Mutating a helical minibinder against a Clostridium kluyveri regulator

A valine sat at the tip of one target helix, closing a short run of hydrophobic residues, with an acidic aspartate and glutamate pair elsewhere in the same site. The target was a predicted transcriptional regulator from Clostridium kluyveri, and the binder was a 68-residue miniprotein that laid two helices across that surface. All structures and binding effects here were predicted from computer models of the interface, and none was measured.

Target sequence: MMNNNTMLKTMNNHSFVDIKKHMVDDKSIYDMAEVFKALNDPTRLKIINILIVSELCVNDIANLLEISQPAISHHLKELRQLKLIKYHKKGRSVFYSLDDEHIHPLFQQCLEHVNENTKSYC

Starting binder: PSKVELLEEIKERVAETYAARIERVREKYAGDPEKVREKVKLYLEYFRNAYKIVERMIEEAIEEEAAQ

Co-folded model of the target and the binder:
Amino acid sequence: MMNNNTMLKTMNNHSFVDIKKHMVDDKSIYDMAEVFKALNDPTRLKIINILIVSELCVNDIANLLEISQPAISHHLKELRQLKLIKYHKKGRSVFYSLDDEHIHPLFQQCLEHVNENTKSYC
Amino acid sequence: PSKVELLEEIKERVAETYAARIERVREKYAGDPEKVREKVKLYLEYFRNAYKIVERMIEEAIEEEAAQ
């Protein structure tokens, strides 16, 4: 006598294997959730928006956003730990840059989605 | 420097920023000319969008100063 799990596996043998092969694994899902949790912050989204345009040091980011340097430094540290941004040294200064290949299109798609709902009078 | 002056300086550097990003793409996908062409085209669109972003930031910063 087959139970429900055994019956489903038997009836969908080829289909089950194909579907499981194409599903995102649990580790990737949890890693993606951590990325989106980190991005759920208006200040971090503003930092990403600025880094789309240019590579910048903490002082310039803080100036542009009118937020304290310690607060900006904290946000940058969190973003860097998740590899959403990177940095390099130019002389005595540290410049932060975006993981532009992956994070720029992610940001842009989200922005376009949000603007579709408010574009009725533009 | 003022916010507007900083943004104007950034605007002048947008092309350098995107040239560097395009070079990283050319290096990463060396050996696949079709992929390089596709990615370069995408990054040129990104450059155009980035230029619009900084222009809007400048307009907003100017309006902020005028309202003060």

At the start, binder residues A50, I53 and V54 surrounded that valine, target V53. Binder Y18 and R21 hydrogen bonded to the backbone just before it, while R24, K28, Y29, K39 and Y43 faced the acidic pair, target D100 and E101. Below, target residues are always labelled as such, and all others belong to the binder. Each mutant was made from the running best and compared with it.

Predicted binding after L7I+R13V+Y29Q+I53E was sharply reduced, and the mutant could not be placed reliably on the target. L7 had rested on target L64, Y29 had hydrogen bonded to target E101, and R13 had lacked a steady partner. I53E put a charge where isoleucine had covered target V53, a plausible culprit because a carboxylate is costly to strip of water, though any of the four mutations could have contributed.

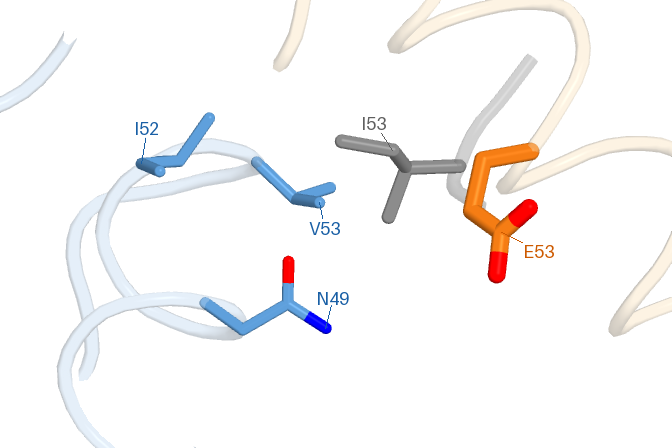
I53E beside target N49, I52 and V53, with the old side chain in gray, the new one in orange and target residues in blue. These views use one predicted model apiece and draw its polar contacts as dashes; the text goes by what most predictions agree on, which may be fewer bonds.

In silico, L7M+R13G+Y18E+R24A lowered affinity a great deal and left no dependable binding mode. It removed the tyrosine that bonded to the backbone of target I52 and the arginine that formed a salt bridge with target D100. Glycine at 13 may also have loosened the first helix, so lost contacts and lost stability could not be told apart.

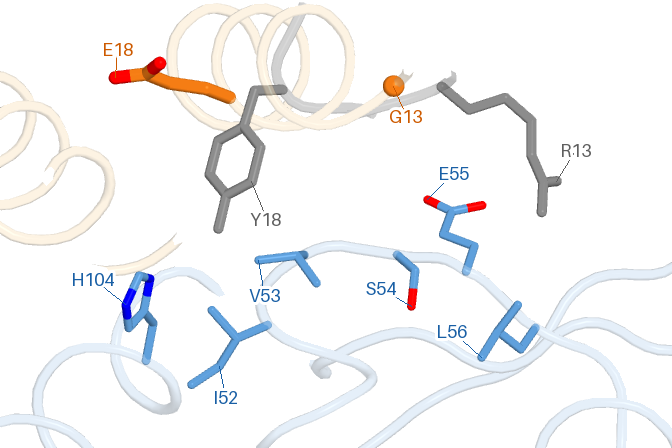
Y18E and R13G with the target stretch from I52 to L56 and target H104.

R13N+R21F+I53Q+V54I was expected to weaken binding severely. R21 had donated hydrogen bonds to the backbone of target L51 and I52, which a phenylalanine side chain cannot do, and I53Q made a hydrophobic neighbour of target V53 polar. Either could explain why no convincing complex formed, and the result said little about the milder V54I.

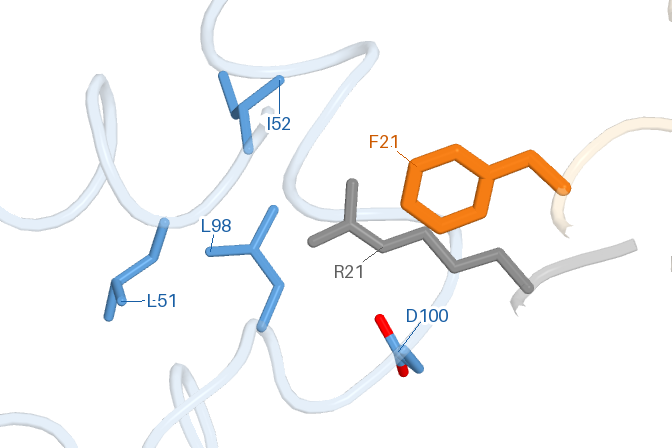
R21F with target L51, I52, L98 and D100.

Y46T+V54K greatly weakened modelled binding, leaving the binder's position uncertain. The Y46 ring had lain against target H104 and P105, and threonine was probably too short to cover them. Lysine at 54, meanwhile, brought a charge to a position that had touched the nonpolar target V53.

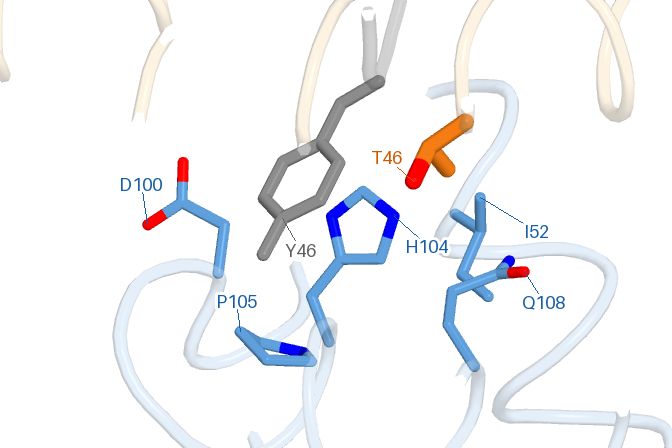
Y46T with target H104, P105 and their neighbours.

Computed binding after R21S+N49S was much poorer, again without a trustworthy complex. N49 had only grazed target Q108, so suspicion fell mainly on R21S. Serine can donate a hydrogen bond, but it lacks the length that had let arginine reach the target backbone while lying against target D100.

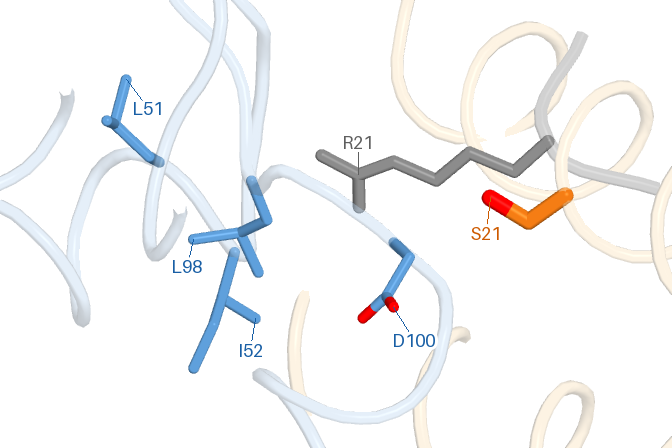
R21S with target L51, I52, L98 and D100.

In the models, L6I+A50N cut affinity steeply. L6 had leaned on target D60 and L64, and A50 on target V53. Isoleucine branches closer to the backbone than leucine, and asparagine is larger and more polar than alanine, so either might have fitted badly. There was no reliable structure to settle it, and the starting design remained the running best.

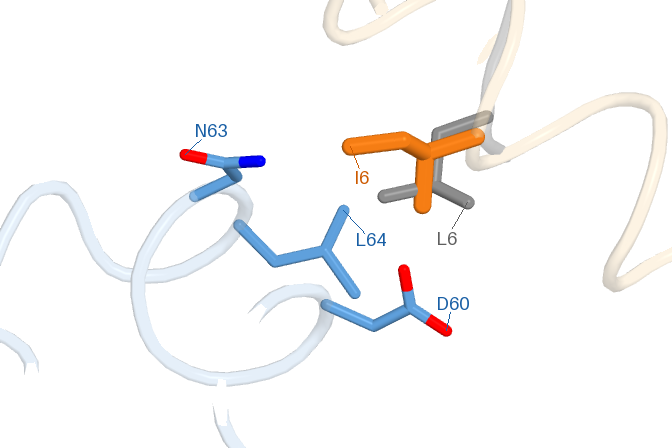
L6I beside target D60, N63 and L64.

T17I+N49Q+I53M+V54I was expected to improve binding greatly, and it became the running best. T17 had only skimmed target V53 and S54, whereas I17 settled against target E55. Q49, a methylene longer than asparagine, hydrogen bonded to target H104 and lay against target Q108. The flexible M53 gave up target V53 and reached target I52 and F107, while I54 kept its position's contact with the valine.

Elsewhere, I10 picked up target V53 and M57 picked up target N49, although K3 lost its salt bridge to target E66. Slightly larger or longer side chains seemed to have filled out a loose interface while keeping its hydrophobic middle intact. Since they arrived together, no single mutation could take the credit.

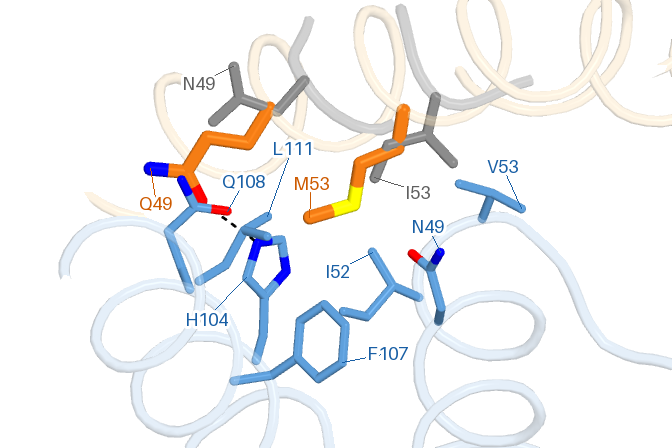
I53M and N49Q among target I52, V53, H104, F107 and Q108.

K39E+I54L weakened predicted binding by a wide margin. K39 had formed a salt bridge with target E101, and the glutamate, now of like charge, found no steady partner. L54 only brushed target V53, where isoleucine had sat firmly. The binder also shifted: Y18 lost its bond to the backbone of target I52, R21 lost its bond to that of target L51, and I10 left target L56. Contacts gained by K3, R13 and V14 evidently did not compensate.

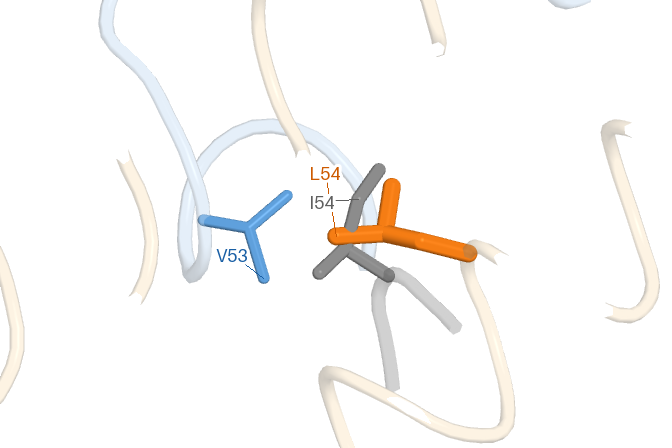
I54L next to target V53.

Modelled binding after L7E+I10D+A50P+M57I was drastically reduced, with no credible placement on the target. Acids replaced the side chains that had covered target L64 (from position 7) and target V53, S54 and L56 (from position 10). Proline, which lacks the backbone NH a helix relies on, may have distorted the second helix as well.

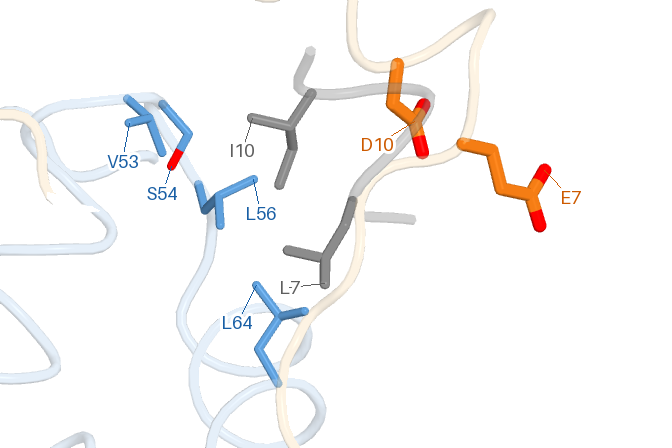
I10D and L7E, overlaid on the running best's pose, with target V53, S54, L56 and L64.

In silico, R21H+Y29E lowered affinity heavily and gave no well-defined complex. In the running best, R21 combined its backbone hydrogen bonds with a salt bridge to target D100, and the shorter, mostly neutral histidine was unlikely to do both jobs. Y29E also replaced a hydrogen bond partner of target E101 with a charge likely to repel it.

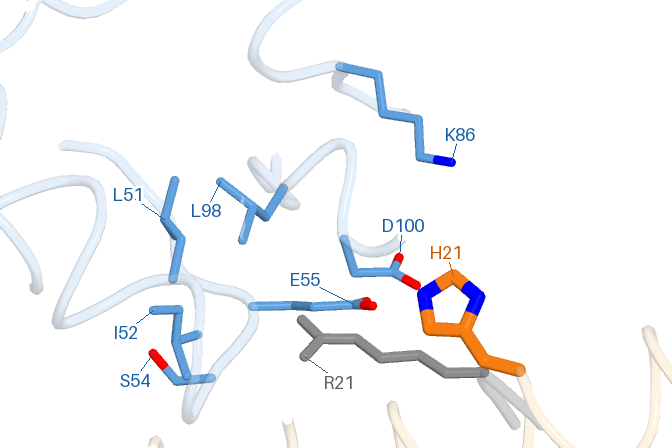
R21H, overlaid on the running best's pose, with target L51, I52, S54, E55 and D100.

Y18V+Y46F was expected to weaken binding substantially, and its docking was unresolved. Y18 had by then been hydrogen bonding to both the backbone of target I52 and target H104, and valine offered neither the reach nor the hydroxyl. Y46F kept the ring that had met target H104 and P105, making it the less likely cause, but it was never tried alone.

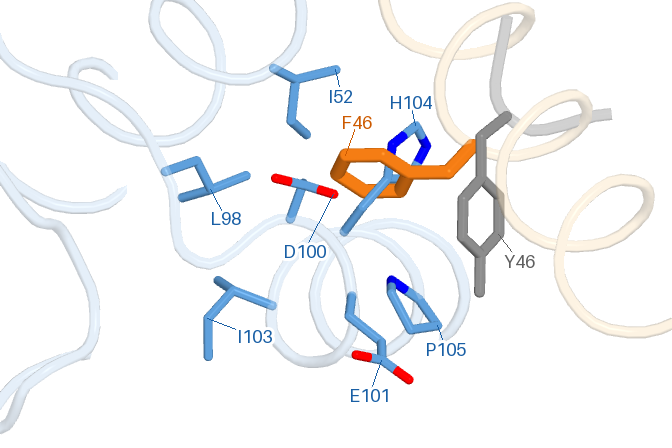
Y46F, overlaid on the running best's pose, with target D100, E101, H104 and P105.

Q49N+I54V made computed binding far weaker. This mutant was informative because it restored two starting residues while keeping I17 and M53. N49 lost the hydrogen bond to target H104 and scarcely reached target Q108, and V54 made only glancing contact with target V53. Y18 gained some packing against target H104, apparently too little to make up for it. The extra carbon at 49, at 54 or at both therefore mattered to the prediction.

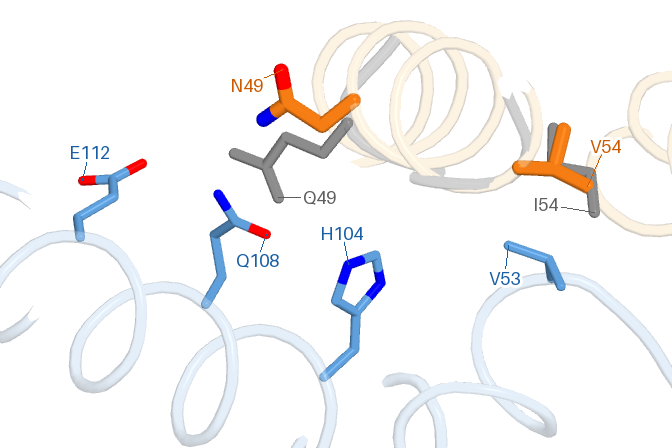
Q49N and I54V with target V53, H104, Q108 and E112.

Predicted binding after I10D+R24H+A50D+M57L fell a long way, and no reliable arrangement emerged. Both aspartates landed at positions facing the largely hydrophobic stretch around target V53, where burying a charge would be expensive. R24H probably gave up the salt bridge to target D100 too. The effect of the conservative M57L could not be read in that company.

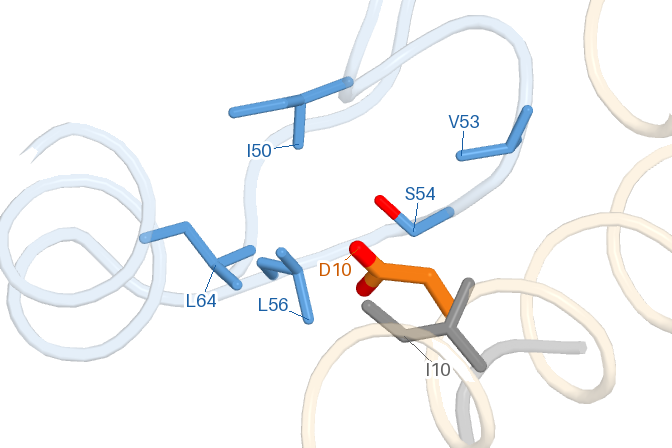
I10D, overlaid on the running best's pose, with target I50, V53, S54, L56 and L64.

In the models, L6R+K11E raised affinity, and both mutations were carried forward. L6 had simply rested against target D60 and L64. Arginine kept the contact with the leucine and formed a salt bridge with the aspartate, so its nonpolar stem and charged tip seemed well suited to that mixed patch. I10 lost its contact with target S54. Position 11 had no steady target contact before or after, so the contacts did not explain any part K11E played.

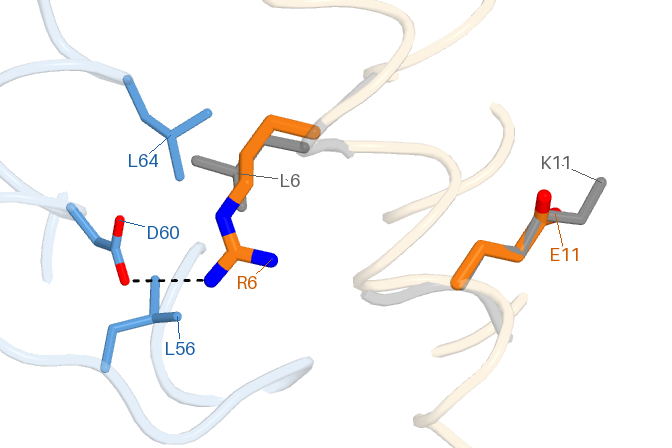
L6R and K11E with target L56, D60 and L64.

Y18E+Y29V was expected to weaken binding badly, and the binder found no clear seat. Y18 had bonded to the backbone of target I52 and to target H104, and Y29 to target E101. A charged glutamate cannot donate to a backbone carbonyl, and valine has no polar group on its side chain, so losing those hydrogen bonds was a reasonable explanation.

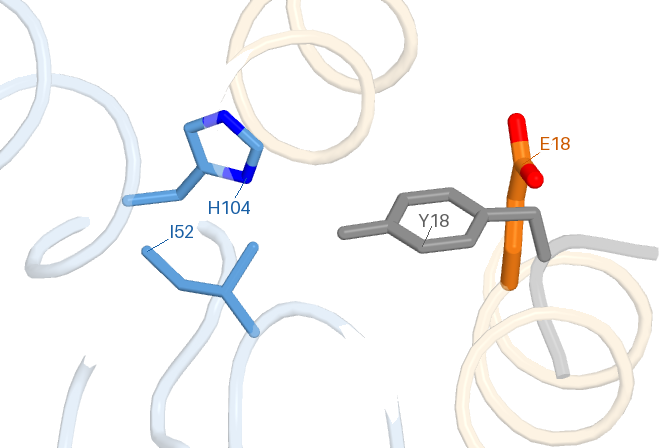
Y18E, overlaid on the running best's pose, with target I52 and H104.

V14M+F47K improved predicted binding and became the running best. V14 had hardly reached target V53, whereas the longer methionine packed against it, adding hydrophobic cover from the first helix. Y18 lost its hydrogen bond to target H104 but kept the one to the backbone. Neither F47 nor K47 touched the target consistently, which made M14 the more visible explanation without excluding an indirect effect of F47K.

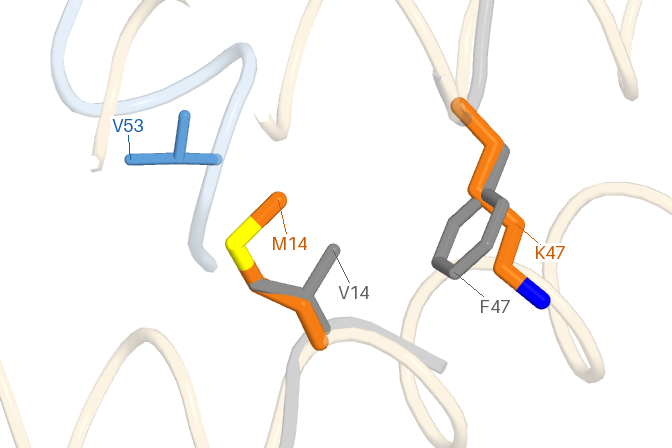
V14M and F47K with target V53.

Computed binding after L7Y+Y43W was strongly reduced. Y7 still lay on target L64, as leucine had. W43 stayed against target E101 but lost the tyrosine's hydrogen bonds to target D100 and to the backbone of target E101, and neither it nor R21 packed against target D100 any longer. That suggested position 43 needed the tyrosine hydroxyl more than a larger ring, though a cost from Y7 could not be excluded.

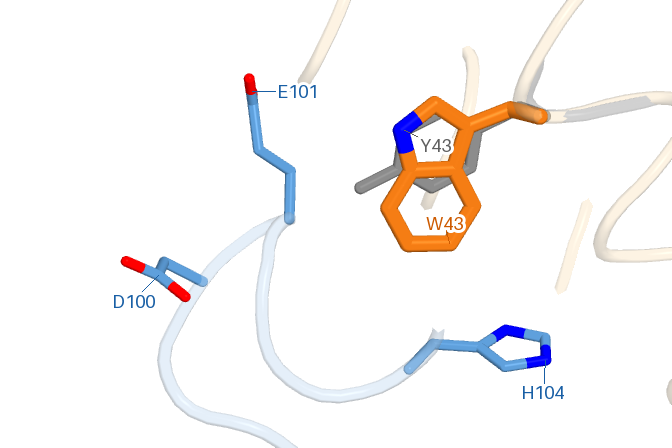
Y43W with target D100, E101 and H104.

The best design overall was the one produced by V14M+F47K, and it was predicted to bind far better than the start, with a confidently modelled interface. In full, it carried L6R+K11E+V14M+T17I+F47K+N49Q+I53M+V54I.

Final binder: PSKVERLEEIEERMAEIYAARIERVREKYAGDPEKVREKVKLYLEYKRQAYKMIERMIEEAIEEEAAQ

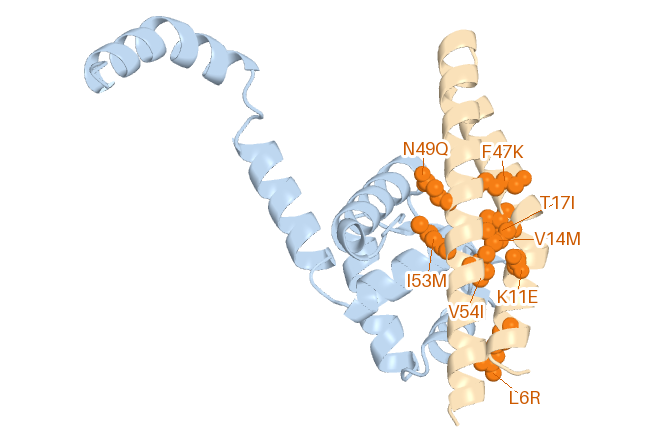
The whole final complex, with the target in pale blue, the binder in pale orange and the side chains that differ from the start as orange spheres.

The predictions favored a hydrophobic collar around target V53, made in the final design by I10, M14 and I54, with M53 reaching target I52 and F107 and M57 lying on target N49. Shape appeared to count at 54, where leucine and valine, each tried with another mutation, touched the target less well than isoleucine. Toward the edges, they favored I17 on target E55 and R6 and L7 on target L64, although the R6 salt bridge to target D60 did not persist in the final model.

Around that core, the predictions favored long polar side chains: Y18 and R21 bonding to the backbone around target I52, Y43 bonding to target D100 and E101, and Q49 reaching target H104 beside the Y46 ring. The acidic pair was best met by R24, K28 and K39, along with the hydrogen bond from Y29. Because every mutant combined changes, the things to avoid remained inferences: charges in the hydrophobic collar, acids facing target D100 or E101, glycine or proline within the helices, and replacements for Y18, R21 or Y43 that could not make the same hydrogen bonds.